Designing a minibinder against a bacterial MpsC domain protein

The target is a bacterial Na+-translocating membrane potential-generating system MpsC domain-containing protein, or possibly one domain of it: MRLGDLKQEVMRINNRVNQEVFGTGLVWQRVEVVGPRVLVILAENRRLKALSTLNGAEELTARLTDIALLRQYKERLRRQLEEGLGVSVRAVLKDYDGEAQLAGTVVFLDTSLTVE

The starting binder has 92 residues: SSEESEKTVEKIVELVAQAEKILKEMGMPLDIIVAVILIILEEFKEELSRFSDEEIEELAKELAKIVEKYKDDPEKLKEELRKKIREFLKKN

Backbone model:
């Protein structure tokens, strides 16, 4: 598979997962392959600010909701990458900055990517 | 005790109702609502320790249906959540 085709497929999958979990697509995203077994996905998602700007009286609820959404995202991304790329995913790490509306995802693979 | 049980009911109702506000704004499907409620219920694992994981998951599914059904009626939402959680906590 060509590197550009791999990146496009990862972006397509990540956009789908974001729509399923956060209810919207991404403003932009960028995929980098780091060695044969690591994907880095950077993205801007406008919904992340909405989660961070809820009033302080609801801060616990916002944090619990965030935990649930991140668990759903990681589970779905893992499954859809394994199905879509024919890889085995070892771990998905994700964090975000709500005020900046930016997210980072690191995917560790048990399978080496075959790219040209 | 009955007083502790009612405090637990009111705390869960408040968190679920607050989560409904977030989820309504984002347009979340039922399975996401269930996932959020399950995380909320984990905050009460000591109070809910006599119930199995399966019983907790069933409660979360029932509460998510109530959230979806009464999303536009905050007072009815809270009343129906209270009723369901009280019924659940009266089990062995």
């Amino acid at each position: 598979m060509r590197l550009g085709d791999l990146k496009q497929e990862v972006m397509r999958i990540n956009n789908r997962v974001n729509q399923e979990v956060f209810g919207t697509g991404l403003v932009w995203q960028r995929v980098e392959v780091v060695g044969p077994r690591v994907l880095v996905i950077l993205a801007e998602n406008r919904r992340l600010k909405a989660l961070s700007t809820l009033n302080g009286a609801e801060e616990l609820t916002a944090r619990l909701t965030d935990i649930a959404l991140l668990r759903q995202y990681k589970e779905r991304l893992r499954r859809q990458l394994e199905e879509g790329l024919g890889v085995s995913v070892r771990a998905v790490l994700k964090d975000y900055d709500g005020e900046a509306q930016l997210a980072g995802t690191v995917v560790f693979l048990d399978t080496s990517l075959t790219v040209e | 005790s009955s007083e502790e049980s009612e405090k637990t009911v009111e705390k869960i109702v408040e968190l679920v109702a607050q989560a409904e506000k977030i989820l309504k704004e984002m347009g979340m499907p039922l399975d996401i609502i269930v996932a959020v409620i399950l995380i909320i219920l984990e905050e009460f694992k000591e109070e809910l320790s006599r119930f199995s994981d399966e019983e907790i998951e069933e409660l979360a599914k029932e509460l998510a249906k109530i959230v979806e059904k009464y999303k536009d009626d905050p007072e009815k939402l809270k009343e129906e959540l209270r009723k369901k959680i009280r019924e659940f906590l009266k089990k062995n």

The site is mostly helical. On the target, Leu60, Leu64, Ile67 and Ala68 form a nonpolar stretch, with further hydrophobic surface at Val21, Phe22, Leu51 and Leu54. Its polar groups include Glu58, Thr61, Thr65, Arg71, Gln72 and Arg76. The binder meets this surface with its first two helices and the loop between them, and every mutation is in the binder. All structures and outcomes here are computed predictions, and none comes from an experiment.

1. What does leucine in place of Glu43 do, where the second helix lies against the target's Leu64? The mutation is predicted to be neutral and is not kept. Leucine touches the same residue, while the binder's Met28 and Ile32 pick up the target's Leu69 and Val21, respectively. Simply making this position nonpolar appears to offer little.

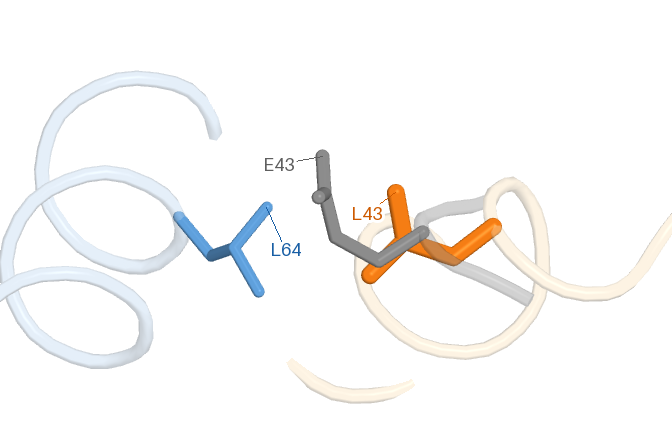
Leucine in place of Glu43 near the target's Leu64, with the old side chain gray, the new one orange and the target blue. Only one of the repeated predictions is pictured each time, with dashes for its possible hydrogen bonds; a bond that most other predictions lack is treated as absent in the text.

2. Glu42 forms a salt bridge with the target's Arg71, so what follows from lysine in place of Glu42? Predicted binding is about the same, and the starting design stays. Two positive charges now sit close together at no evident cost, which suggests that the bridge contributes little.

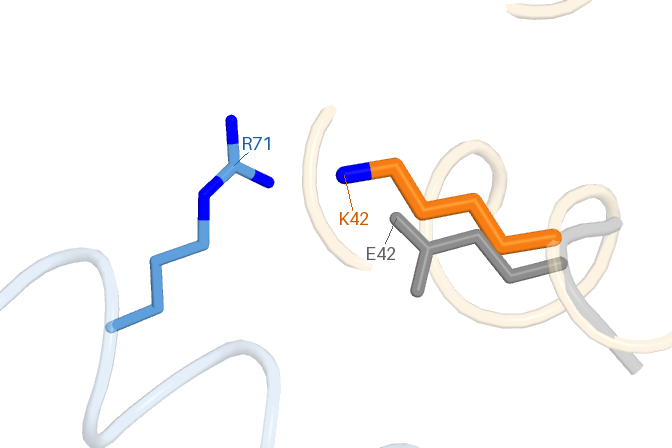
Lysine in place of Glu42, beside the target's Arg71.

3. How does the binder fare with threonine in place of Ala19, which grazes the target's Thr61 and Thr65, and proline in place of Ile32, which rests on its Gln72? The pair is predicted to be strongly deleterious and is dropped. No reliable bound arrangement emerges, so the new contacts are unknown. Proline lacks a backbone amide hydrogen and may disturb the second helix, but threonine could also crowd the interface.

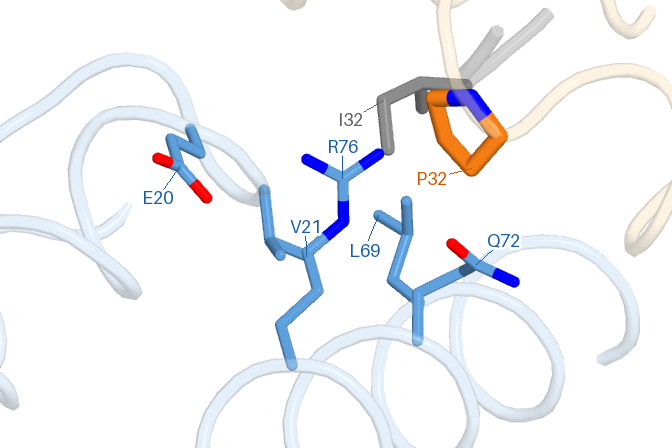
Proline in place of Ile32, with the target's Glu20, Val21, Leu69, Gln72 and Arg76.

4. What about tyrosine in place of Glu43, the glutamate lying against the target's Leu64? This is expected to help, and it gives the best design so far. Tyrosine keeps that contact and also reaches the target's Leu60. Its broad ring probably covers nonpolar surface that neither glutamate nor leucine spans.

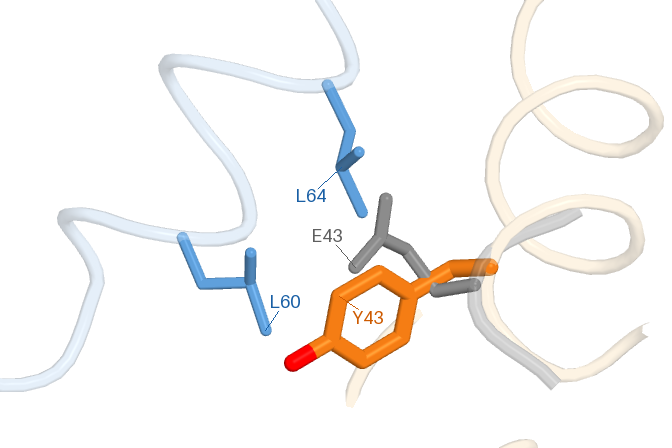
Tyrosine in place of Glu43, with the target's Leu60 and Leu64.

5. What happens with valine in place of Ile39, which sits against the target's Leu64, Ile67 and Ala68? The mutation is predicted to stabilize the complex and is carried forward with Tyr43. Valine touches the same residues, so the contacts alone do not explain the gain. Being one carbon smaller, it may let the helices settle together more comfortably.

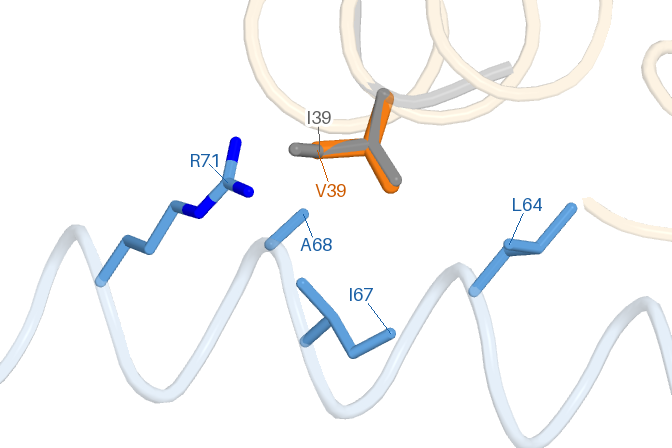
Valine in place of Ile39, with the target's Leu64, Ile67, Ala68 and Arg71.

6. In the first helix, Gln18 touches the target's Thr61 and hydrogen-bonds to it; what does asparagine in place of Gln18 do? No appreciable change in binding is expected, and glutamine stays. The shorter amide still touches Thr61 but loses the hydrogen bond, so that bond is probably worth little.

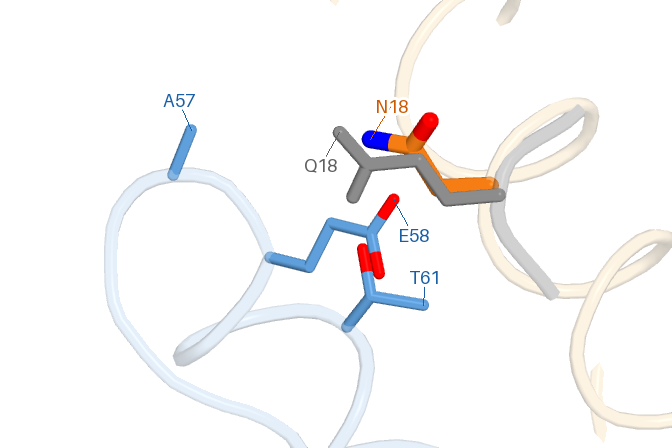
Asparagine in place of Gln18, with the target's Ala57, Glu58 and Thr61.

7. How does phenylalanine in place of Leu15 fare, where the first helix meets the target's Leu60? It is expected to hurt, so leucine remains. The ring touches the target's Leu60, Thr61 and Leu64, and the binder's Gln18 gains contact with the target's Glu58. Wider contact need not mean better fit, and the rigid ring may be too bulky here.

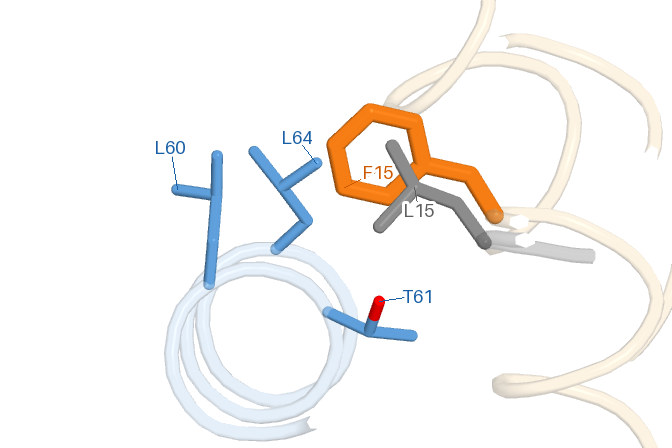
Phenylalanine in place of Leu15, with the target's Leu60, Thr61 and Leu64.

8. What comes of leucine in place of Ala35, a second-helix residue facing the target's Gln72? The complex is predicted to be greatly destabilized, and alanine is retained. Leucine finds no partner beyond Gln72. The likely explanation is that the helices approach closely, leaving room for a methyl group and little more.

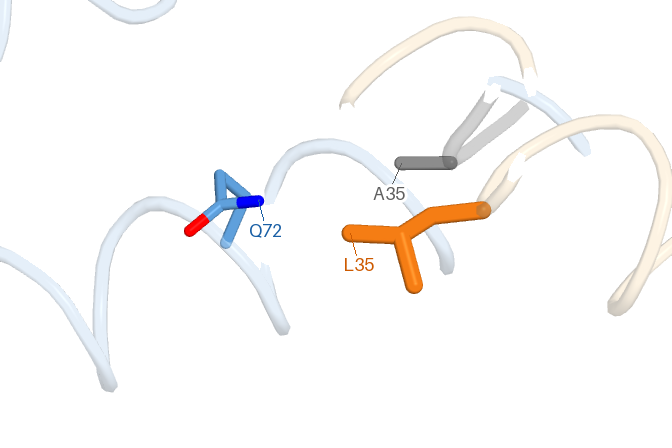
Leucine in place of Ala35, beside the target's Gln72.

9. Val39 contacts the target's Leu64, Ile67 and Ala68, and Glu42 pairs with its Arg71; what do alanine in place of Val39 and tyrosine in place of Glu42 do together? They are predicted to be deleterious, and neither is kept. Alanine only brushes Leu64 and Ala68, tyrosine finds no lasting partner, and the binder's Met26 leaves the target's Phe22. Since losing the salt bridge is tolerated in trial 2, reduced packing at position 39 is the likelier cause, though tyrosine may contribute.

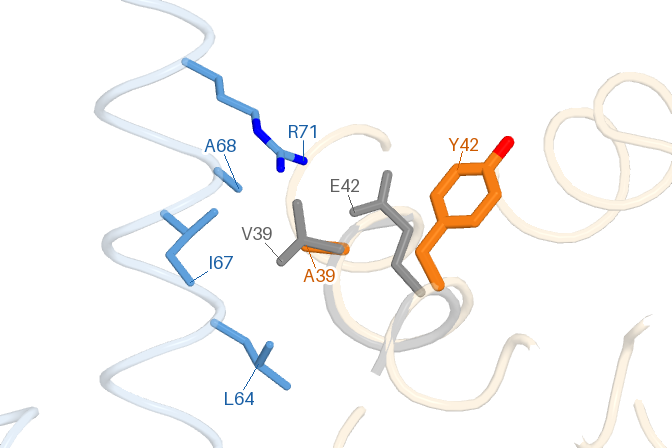
Alanine in place of Val39 and tyrosine in place of Glu42, with the target's Leu64, Ile67, Ala68 and Arg71.

10. What is the effect of glycine in place of Asp31, which forms a salt bridge with the target's Arg76? The prediction is neutral, leaving the best design so far unchanged. Glycine makes no persistent target contact, and the interface shifts. The binder's Ile22 gains the target's Thr61, its Met26 gains the target's Ala50, and its Gly27 backbone hydrogen-bonds to the target's Arg47. Meanwhile, Met26 loses the target's Phe22 and Arg47, and the binder's Met28 loses the target's Val21. Either the bridge matters little or these shifts may offset its loss.

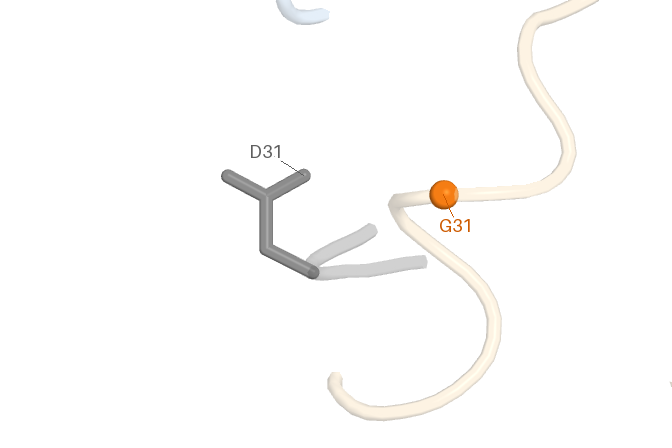
Glycine in place of Asp31, with the old binder overlaid on the new pose and no target residue near enough to draw.

11. What does glycine in place of Leu15 do, given that this leucine rests on the target's Leu60? It is expected to hurt badly and is set aside. Glycine only skims the target's Thr61, although the binder's Gln18 now meets the target's Glu58. The mutation probably costs both hydrophobic burial and helix stability, since glycine makes the backbone more flexible.

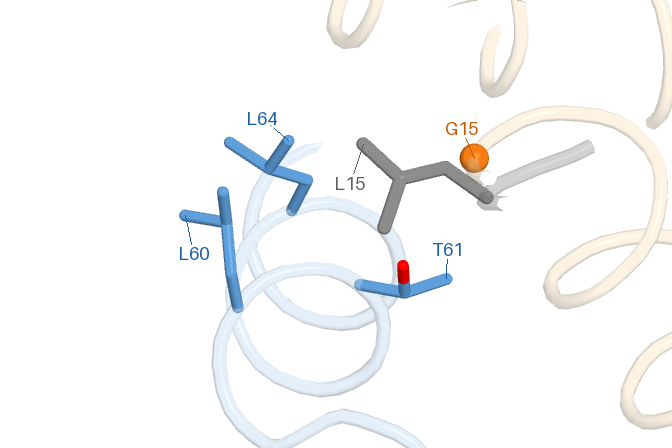
Glycine in place of Leu15, with the target's Leu60, Thr61 and Leu64.

12. Gln18 hydrogen-bonds to the target's Thr61, while Pro74 in the binder's fourth helix has no regular target contact; what about asparagine in place of Gln18 together with lysine in place of Pro74? The combination is predicted to be beneficial, and both join the best design so far. Asn18 touches the target's Thr61 and Glu58 and hydrogen-bonds to the latter, Lys74 has no steady partner on the target, and the binder's Met26 loses the target's Phe22. Asparagine alone is neutral in trial 6, which points to position 74, by itself or in combination. Removing proline may steady the fold, but the contacts cannot establish that.

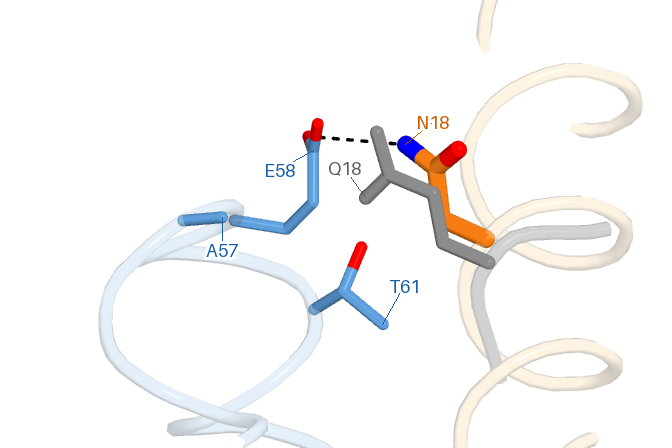
Asparagine in place of Gln18, shown with the target's Ala57, Glu58 and Thr61.

13. How does histidine in place of Ile22 fare, where the first helix leans on the target's Leu54? It is predicted to destabilize the complex, so isoleucine stays. Histidine still meets Leu54, but the binder's Asn18 no longer nestles against the target's Glu58. A flat, polar ring probably suits this leucine less well than an aliphatic side chain does.

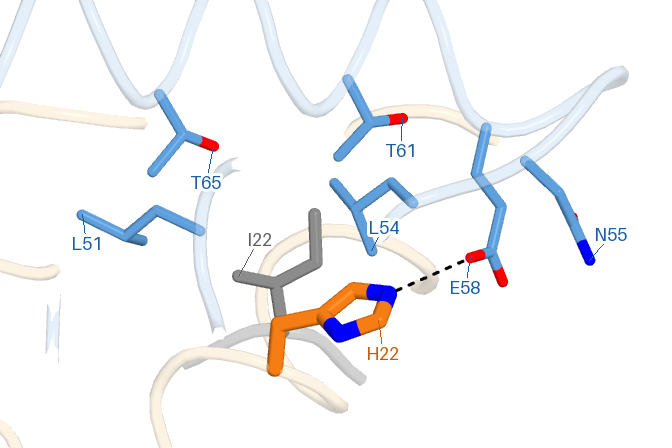
Histidine in place of Ile22, with target residues including Leu51, Leu54 and Glu58.

14. What follows from valine in place of Leu15 and leucine in place of Ile40, positions that touch the target's Leu60 and Leu64, respectively? A strongly deleterious effect is predicted, and both are discarded. Leu40 keeps the Leu64 contact, whereas Val15 scarcely reaches the target's Leu60 and Thr61. Short reach at position 15 would agree with the glycine result, but the two mutations cannot be separated here.

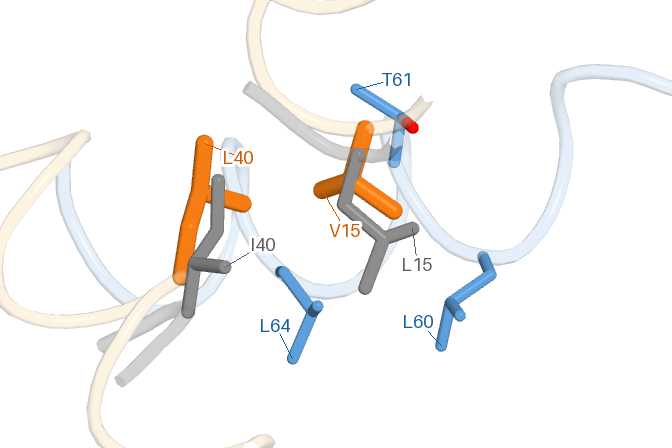
Valine in place of Leu15 and leucine in place of Ile40, with the target's Leu60, Thr61 and Leu64.

15. What happens with tyrosine in place of Val39, amid the target's Leu64, Ile67 and Ala68? The mutation is expected to hurt severely, and valine is retained. Tyrosine keeps those neighbors and adds the target's Arg71. Its ring may wedge the helices apart at a spot where even isoleucine seems oversized.

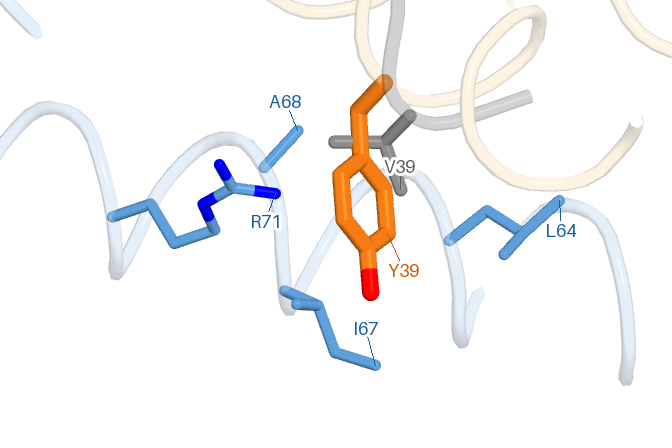
Tyrosine in place of Val39, with the target's Leu64, Ile67, Ala68 and Arg71.

16. What does asparagine in place of Ala19 do, where alanine lightly touches the target's Thr61 and Thr65? It is predicted to be deleterious and is not adopted. Asparagine hydrogen-bonds to Thr65, and the binder's Lys21 and Ile22 gain the target's Leu54 and Asn55, respectively. However, the binder's Asn18, Met28 and Val36 lose their respective packing against the target's Glu58, Phe22 and Thr65. Making room for the larger side chain apparently costs more than the hydrogen bond returns.

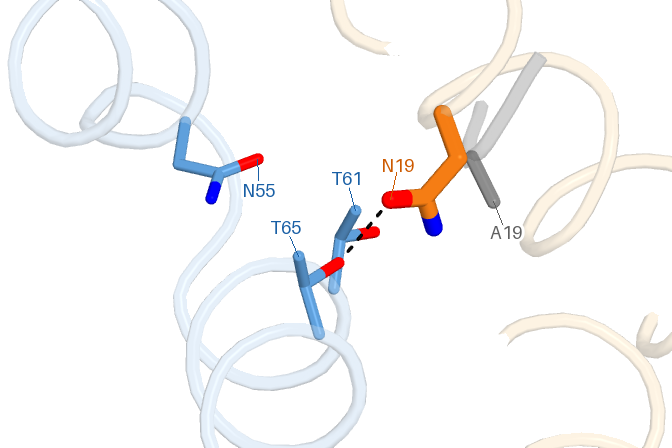
Asparagine in place of Ala19, with the target's Asn55, Thr61 and Thr65.

The best design overall comes from trial 12 and carries Asn18, Val39, Tyr43 and Lys74. Its interface is modelled with confidence, and it is predicted to bind far better than the starting design: SSEESEKTVEKIVELVANAEKILKEMGMPLDIIVAVILVILEYFKEELSRFSDEEIEELAKELAKIVEKYKDDKEKLKEELRKKIREFLKKN

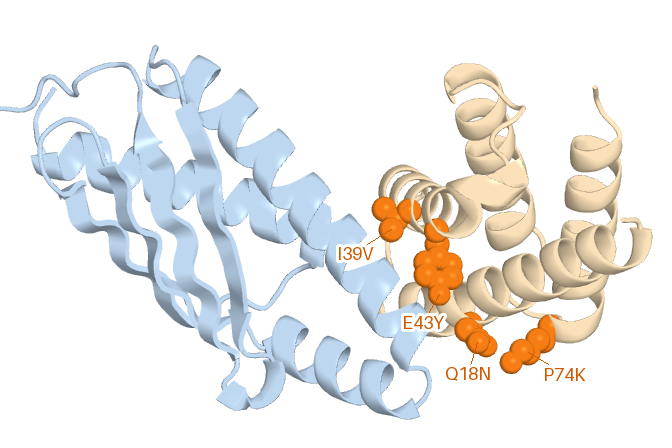
The whole final complex, with the target pale blue, the binder pale orange and the side chains that differ from the start as orange spheres.

The predictions favor a binder that covers the target's Leu60, Leu64, Ile67 and Ala68 with carefully sized side chains. On the binder, that means leucine at 15, compact valine at 39 and tyrosine at 43, whose ring spans both target leucines. They also favor aliphatic isoleucine at 22 and small alanines at 19 and 35. The binder's Met26, Met28, Ile32, Val36 and Ile40 complete the modelled packing, though none is varied alone.

Polar contacts appear more negotiable: either salt bridge, from binder position 31 or 42, can go with little predicted effect, and Asn18 is favored only alongside Lys74. The predictions argue against aromatic bulk at 15 or 39, glycine at 15, histidine at 22, and larger residues at 19 or 35. Valine at 15, alanine at 39 and proline at 32 also look unfavorable, with less certainty because each is tried only with a second mutation.